Antibody Fv edits against a TlpA family protein disulfide reductase

The starting Fv covered a surface built around the target's Trp-Cys-Pro-Pro-Cys motif, along with the neighbouring loops, one face of a helix and part of the N-terminal stretch. The target is a TlpA family protein disulfide reductase from a Pyrinomonadaceae bacterium. None of these binders was made or tested, so all structures and binding effects are predictions.

Target sequence: MNETNPTTNVAGGKAEPVLNANGGASVKAGSGTSNALPASVMSVEIKALDGGAFKLSDYAGKVVVLDLWATWCPPCRDEIPHLVELSKEYQAQGLEVIGLDVDPLQDDAETVRDFAQEFAINYKIGWAERDLAASLMRGNGSIPQTLVITRDGRVLEHFIGYHPRRTPAKMRQAIEQALKM

Starting Fv: VH: EVQLVESGGALVQPGRSLRLSCAASGFSLHKDEEHWVRQAPGKGLEWVSGIFTTTRRTGYADSVKGRFTISRDNAKNSLYLQVNSLRAEDTALYYCVKIDWDYDEDDDEILRFAYWGQGTLVTVSS VL: DIVMTQFPLSLPVTPGEPASISCRSSQSRPEFYGKSMLDWYLQKPGQSPQLLIYLGVKRASGVPDRFSGSGSGTDFTLKISRVEAEDVGVYYCMQGGRRFTFGQGTRLEIK

A model of the two together, with the target as the first chain:
Amino acid sequence: MNETNPTTNVAGGKAEPVLNANGGASVKAGSGTSNALPASVMSVEIKALDGGAFKLSDYAGKVVVLDLWATWCPPCRDEIPHLVELSKEYQAQGLEVIGLDVDPLQDDAETVRDFAQEFAINYKIGWAERDLAASLMRGNGSIPQTLVITRDGRVLEHFIGYHPRRTPAKMRQAIEQALKM
Amino acid sequence: EVQLVESGGALVQPGRSLRLSCAASGFSLHKDEEHWVRQAPGKGLEWVSGIFTTTRRTGYADSVKGRFTISRDNAKNSLYLQVNSLRAEDTALYYCVKIDWDYDEDDDEILRFAYWGQGTLVTVSS
Amino acid sequence: DIVMTQFPLSLPVTPGEPASISCRSSQSRPEFYGKSMLDWYLQKPGQSPQLLIYLGVKRASGVPDRFSGSGSGTDFTLKISRVEAEDVGVYYCMQGGRRFTFGQGTRLEIK
């Protein structure tokens, strides 16, 4: 039986991992797809929770863990404490964790600020508007999604969903690999 | 085993206030979503307000924002809805709703449970 | 905000025949695990609503196999393969998230 998700790079279309209900699948670099983020994605202006704006290109030279989430998403809430720990642990080595809320319709600034305080989020937060979210998520509308992005803007690994027993170790491994690059 | 019992509904004049209560047994309310949903006589369901795992994460329907306040008391395992400045259009049966999320390790699946009380009737009439 | 539109609003059915209820949202919403935060509820006469289907497709505990949900994005369907007398009531779809948005309801009646 094929151990790799056979849908990760279907010719002519987006690959979706085969999930057994709980998620936690990932797509690694080198599966026959371009893993560089488009320049248009890297340069889009992202509204920040703290009132300013930023671009993904501002983090060139850093390993970026980019988390696509929403306040009401149960597996997102399970993942966030792990991201807070990773941010604290690896920031000095060049890791930047960035959370992008994908539901600006219902997750306004007051809501996200209160959530961030409750979960002690220690990393940058902004919103991914529809087009940016679609580009980063590659047409898969599921959350959470987490991209591990190398210092030169390539997606090393793309996690879809979060499994509390399996995802932490895989994500840490991807981060450590990216930091060595 | 999981029971939600609403109380506090009454017949009142417009402009008055009531406090609706929902007593829960069999679980802790502070770990889940709790909501108030109302149903006007002969009409459909309308979400009124919700509270997530903390008292700081609340939401309100536009029709009640500024007039209604959701809260909970973990020690009493109770959910409340303070309903102020009542209007005729607030006449409804008010349901307490609890939403649980759980993980089924045997089937590796995410489960969702919804529990509803019997409702408490608020009638606003001049 | 989001509007959930159900059709039909009234659904008379002969017992033993299939039934199908549609629900359309005005906007697509974020999903998780490839599924939408979309519930189906049944309110039987004189009772509180009960959950039938969640995440668009999953049957709640104790719900018979004849109920199934499908759809994604903005279009969702509840099907009953063989309607029984106990299935009479009003069916609501509900888009979940931080807010709940209900459809108008579909009244299923026996002809």

Binder residues are marked HC (heavy chain) or LC (light chain), and unmarked residues belong to the target. Numbering runs sequentially along each chain and follows no antibody scheme. The starting Fv served as the first lead.

Round 1. With HC Glu105Gln + HC Asp107Gly, the binder was predicted to bind more readily, and it became the current lead. In CDR-H3, HC Glu105 had formed a salt bridge with Arg165, whereas the glutamine hydrogen-bonded to it through its backbone. HC Asp107 had made no lasting contact, and the glycine brushed Asn22 and the His163 to Arg165 loop. Less charge or more flexibility may have helped this acidic CDR settle, but the edits were not separated.

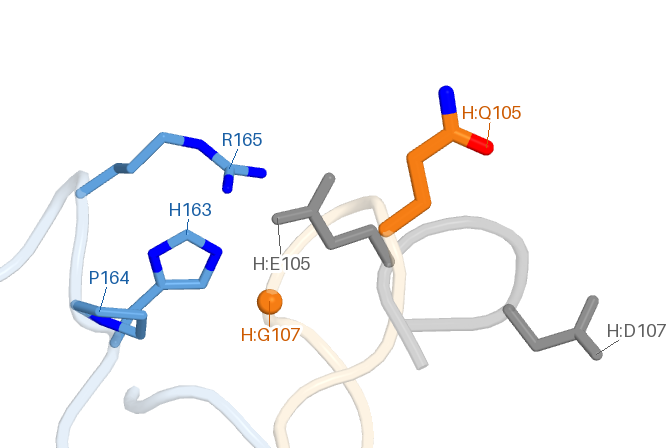
HC Glu105Gln + HC Asp107Gly beside His163, Pro164 and Arg165, with old side chains gray, new ones orange and target residues blue. Each close-up shows one of several predicted models, with close polar atoms joined by dashes; the text goes by what most predictions agree on, which may be fewer bonds.

Round 2. The HC Glu109His + LC Arg99Val variant was predicted to bind more strongly, and both edits were kept. HC Glu109 had only grazed Asn22, while the histidine rested against Pro74 and Pro75, whose nonpolar rings plausibly suit another ring better than a carboxylate. In CDR-L3, LC Val99 preserved the arginine's contact with Gln106 and added a backbone hydrogen bond to it. The pose also moved, and neither edit could be credited alone.

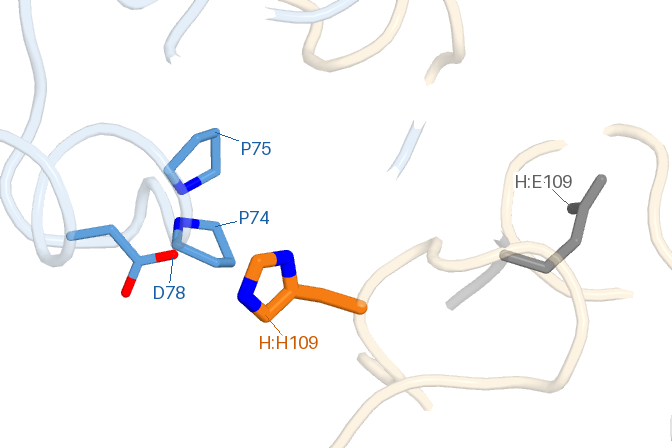
HC Glu109His near Pro74, Pro75 and Asp78, with the old binder laid onto the new pose.

Round 3. Carrying HC Leu111Met + LC Met37Ala + LC Gly97Ser, the binder was modelled as far weaker than the current lead, and the edits were dropped. HC Leu111 had lain against Pro74, but the methionine only skimmed Trp72. Shortening LC Met37 removed its contact with Trp72. LC Ser97 met Trp72 more closely than the glycine had and hydrogen-bonded to Gln106, in a shifted pose. The lost hydrophobic cover may have outweighed these gains.

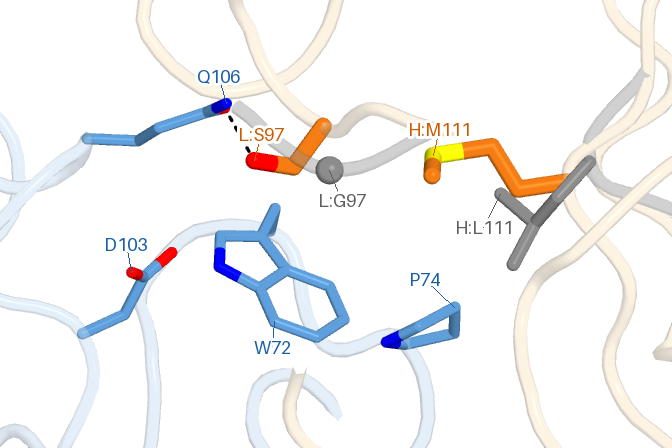
LC Gly97Ser and HC Leu111Met with Trp72, Pro74, Asp103 and Gln106.

Round 4. LC Tyr33Arg was predicted to underperform the current lead by a wide margin and was discarded. This CDR-L1 tyrosine had leaned on Asn20 and Pro75. The arginine gave up both contacts for hydrogen bonds to the Asn22 backbone and to Ser142, and the binder moved. A flexible, charged side chain was apparently a poor substitute for the tyrosine ring against proline.

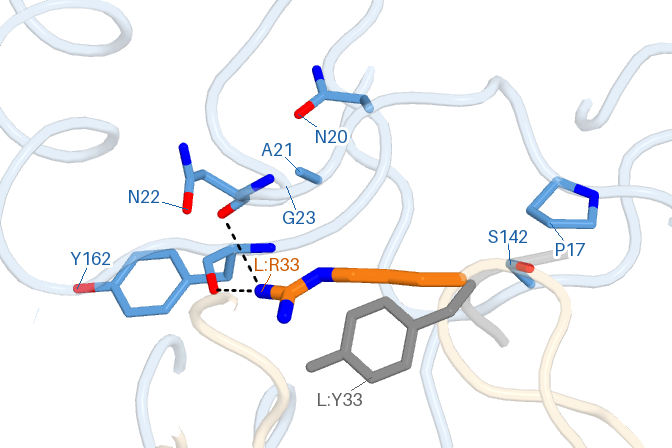
LC Tyr33Arg among target residues including Asn20, Asn22, Ser142 and Tyr162.

Round 5. The HC Arg57Val + HC Asp104Asn + LC Arg98Lys variant showed better predicted binding and took over as the current lead. In CDR-H2, HC Val57 kept the contact with Phe115 and lost a salt bridge to Glu118, but it also removed a positive charge from beside Arg77, which may have relieved repulsion. HC Asp104 had grazed Val18, and the asparagine had no stable partner. LC Lys98 retained the arginine's hold on Gln106 and Thr111, though not on Trp72. The pose changed, and each edit's share remained unknown.

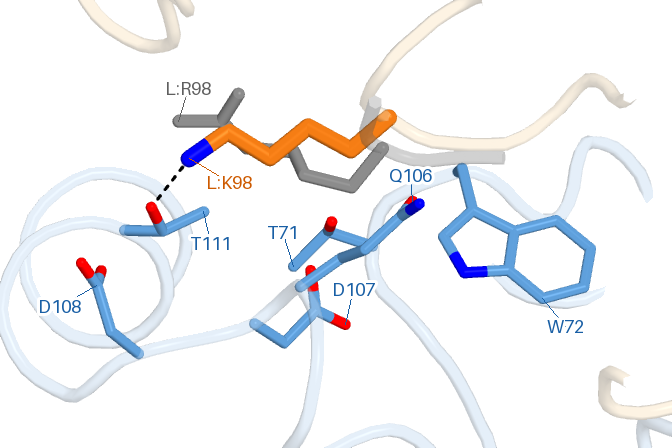
LC Arg98Lys with Trp72, Gln106, Thr111 and neighbouring target residues.

Round 6. The binder bearing HC Asp108Lys was expected to stick to the target less well than the current lead, so the aspartate stayed. It had made a salt bridge with Arg166 and a backbone-to-backbone hydrogen bond with Asn22. In the altered pose, the lysine had only a light touch on Asn22. A positive charge was probably unwelcome near Arg165 and Arg166.

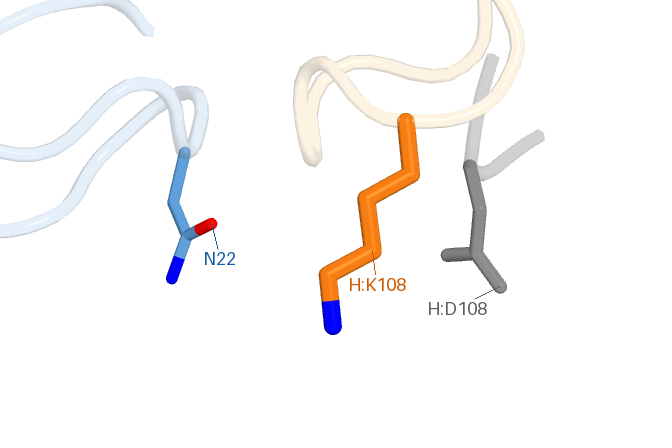
HC Asp108Lys beside Asn22, with the old binder laid onto the new pose.

Round 7. With LC Pro30Leu, the binder was predicted to bind much less readily, and the edit was rejected. The proline had nestled against Trp72, Val102 and Asp103, whereas the leucine merely brushed Gly141. Next door, LC Arg29 lost its hydrogen bond to Gln106. Proline's compact ring and restricted backbone likely both fitted this spot and shaped CDR-L1.

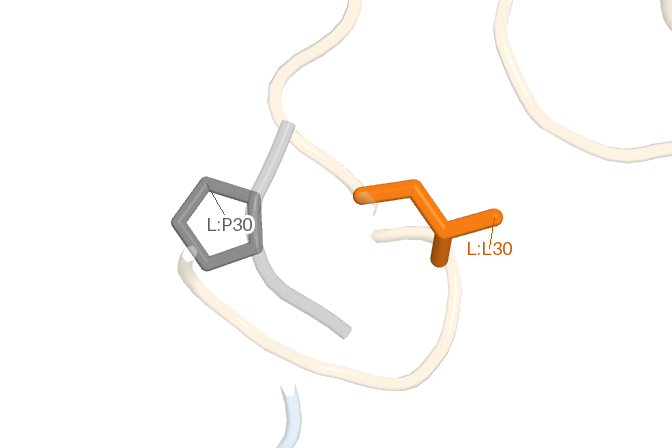
LC Pro30Leu, with the old binder laid onto the new pose and no target residue close enough to be drawn.

Round 8. The HC His109Glu + LC Glu31Asn variant was expected to bind far less strongly and was not kept. HC His109 had lain against Asn22 and hydrogen-bonded to it through its backbone, while LC Glu31 had paired its backbone with those of Gly141 and Ile143. The variant could not be placed reliably on the target, so its contacts offered no explanation. It undid part of round 2, but either edit could have been responsible.

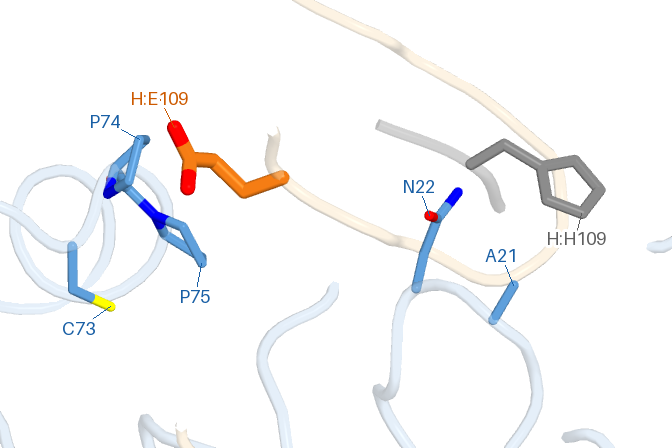
HC His109Glu near Asn22, Pro74 and Pro75, with the variant laid onto the earlier design's pose.

Round 9. Carrying HC Thr54Arg + HC Asp106Tyr + LC Gly97Val, the binder was computed to be much weaker than the current lead, which stayed in place. HC Thr54 had lightly touched Glu118, HC Asp106 had made backbone hydrogen bonds to His163 and Arg165, and LC Gly97 had skirted Trp72 and Gln106. No dependable pose emerged for the variant. Every edit added bulk, so crowding was a possible but unconfirmed cause.

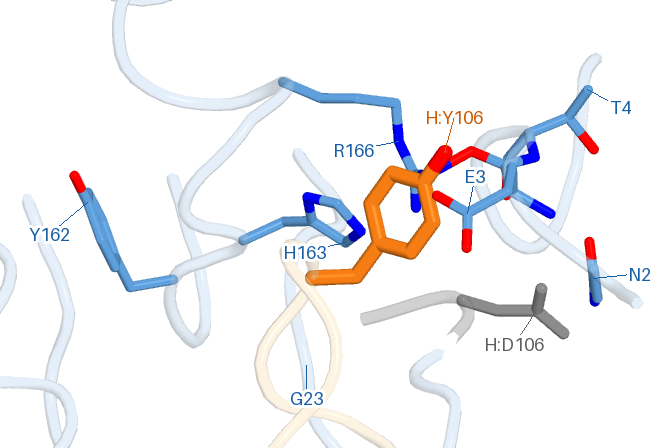
HC Asp106Tyr near Gly23, Tyr162, His163 and Arg166, with the variant laid onto the earlier design's pose.

Round 10. HC Asp106Ala + LC Phe32Trp + LC Tyr33Phe was predicted to fall far short of the current lead and was set aside. HC Ala106 traded the backbone bonds to His163 and Arg165 for contact with Asn22. LC Trp32 still covered Pro74 and Pro75 but lost the phenylalanine's contact with Cys73. LC Phe33 left the tyrosine's seat on Ala21, Asn22 and Pro75 and made only glancing contacts. The missing hydroxyl may have mattered, although the larger neighbouring ring could also have displaced it.

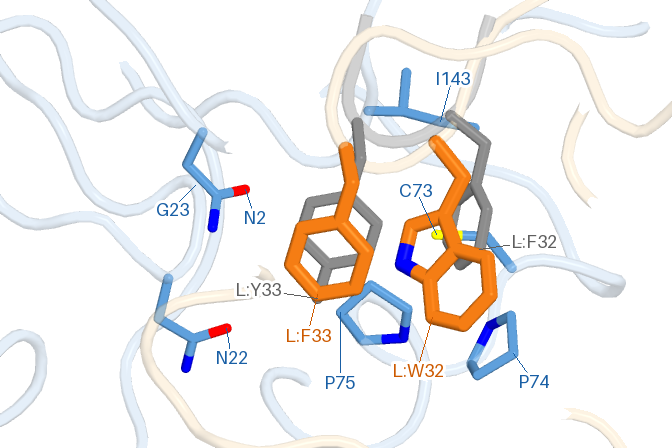
LC Tyr33Phe and LC Phe32Trp with Asn22, Cys73, Pro74, Pro75 and Ile143.

Round 11. The HC Gly107Ala + LC Arg29Lys variant showed much poorer predicted binding and was dropped. HC Ala107 lost the glycine's backbone hydrogen bond to His163. LC Lys29 kept the salt bridge to Asp103 and the hydrogen bond to Gln106, but no longer lay against Gln106 as the arginine had. The pose shifted, and either glycine's backbone freedom or arginine's broad, flat tip may have been missed.

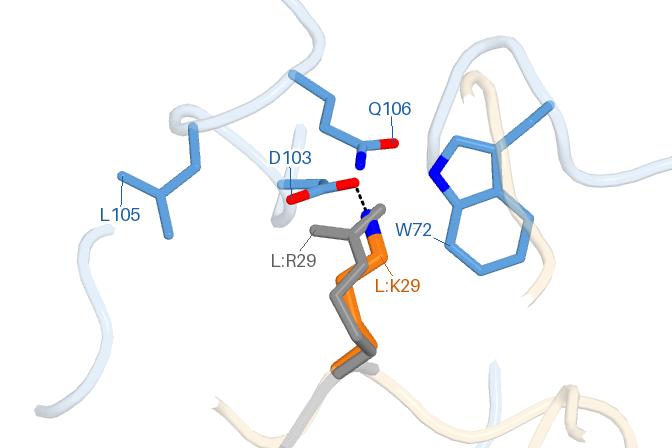
LC Arg29Lys with Trp72, Asp103, Leu105 and Gln106.

Round 12. The binder bearing HC Phe52Tyr + LC Tyr33Ile was expected to stick far less well than the current lead, and neither edit was retained. HC Phe52 had rested on Trp72, while the tyrosine only grazed Arg77 as the binder moved. LC Ile33 lost Ala21, Asn22 and Pro75 and just reached Ser142 and Ile143. As in rounds 4 and 10, replacing LC Tyr33 left Pro75 without that contact, though the HC edit may have contributed to the decline.

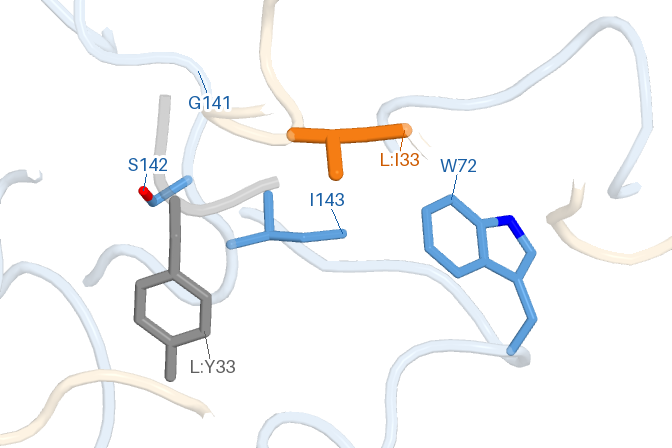
LC Tyr33Ile near Trp72, Gly141, Ser142 and Ile143, with the old binder laid onto the new pose.

Round 13. With HC Ile110Glu, the binder was predicted to bind more readily, and it became the current lead. The isoleucine's backbone had hydrogen-bonded to Asn22, but the glutamate made no lasting target contact, so local contacts did not explain the gain. Elsewhere, HC Thr53 engaged Phe115 and Glu118, while HC Phe52 left Trp72 and HC Asp108 lost its salt bridge to Arg166. The benefit may have come indirectly, through a rearranged CDR-H3.

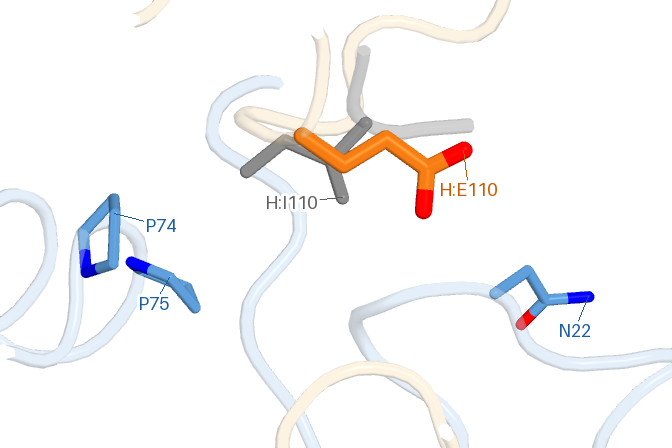
HC Ile110Glu with Asn22, Pro74 and Pro75.

Round 14. The LC Glu31Gln variant was predicted to bind about as strongly as the current lead, which was retained. The glutamine made the same backbone-to-backbone hydrogen bonds with Gly141 and Ile143, suggesting that the charge mattered little here. Some CDR-H2 contact with Glu118 was lost without evident cost.

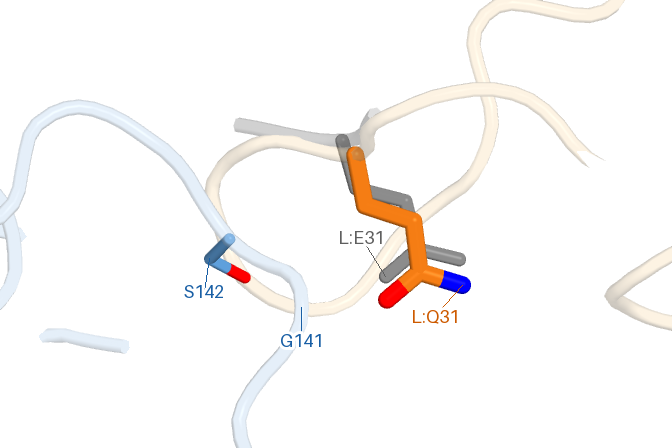
LC Glu31Gln beside Gly141 and Ser142.

The best design overall was the round 13 lead, which combined the edits of rounds 1, 2, 5 and 13. It had a confidently modelled interface and was predicted to bind far better than the starting Fv.

Final Fv: VH: EVQLVESGGALVQPGRSLRLSCAASGFSLHKDEEHWVRQAPGKGLEWVSGIFTTTRVTGYADSVKGRFTISRDNAKNSLYLQVNSLRAEDTALYYCVKIDWDYNQDGDHELRFAYWGQGTLVTVSS VL: DIVMTQFPLSLPVTPGEPASISCRSSQSRPEFYGKSMLDWYLQKPGQSPQLLIYLGVKRASGVPDRFSGSGSGTDFTLKISRVEAEDVGVYYCMQGGKVFTFGQGTRLEIK

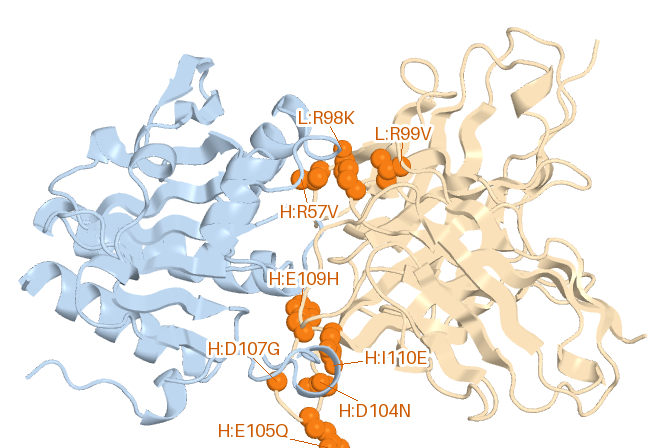
The whole final complex, with the target pale blue, the binder pale orange and side chains that differ from the start as orange spheres.

The predictions favored ring-shaped and nonpolar side chains over Trp72, Pro74 and Pro75, supplied by LC Pro30, LC Phe32, LC Tyr33, LC Met37, HC Trp101 and HC His109. Single edits gave the clearest support to LC Pro30 and LC Tyr33, the latter also hydrogen-bonding to the Tyr162 backbone in the final model.

Around that core, they favored polar partners: LC Arg29 for Asp103 and Gln106, LC Lys98 for Gln106 and Thr111, HC Tyr103 and HC His109 for Asp78, and HC Thr53 to HC Thr55 for Glu118. Uncharged HC Val57 covered Phe115. LC Glu31, LC Gly34 and LC Val99 hydrogen-bonded through their backbones, and LC position 31 accepted glutamine as well as glutamate. HC Glu110 was preferred to isoleucine despite having no steady target partner.

The predictions argued against replacing LC Pro30 or LC Tyr33 and against a positive charge at HC position 108, although salt bridges to Arg165 and Arg166 were dispensable. On weaker evidence from combined edits, they also disfavored arginine at HC position 57 near Arg77, a shorter side chain at LC position 37, and anything larger than glycine at LC position 97 or HC position 107.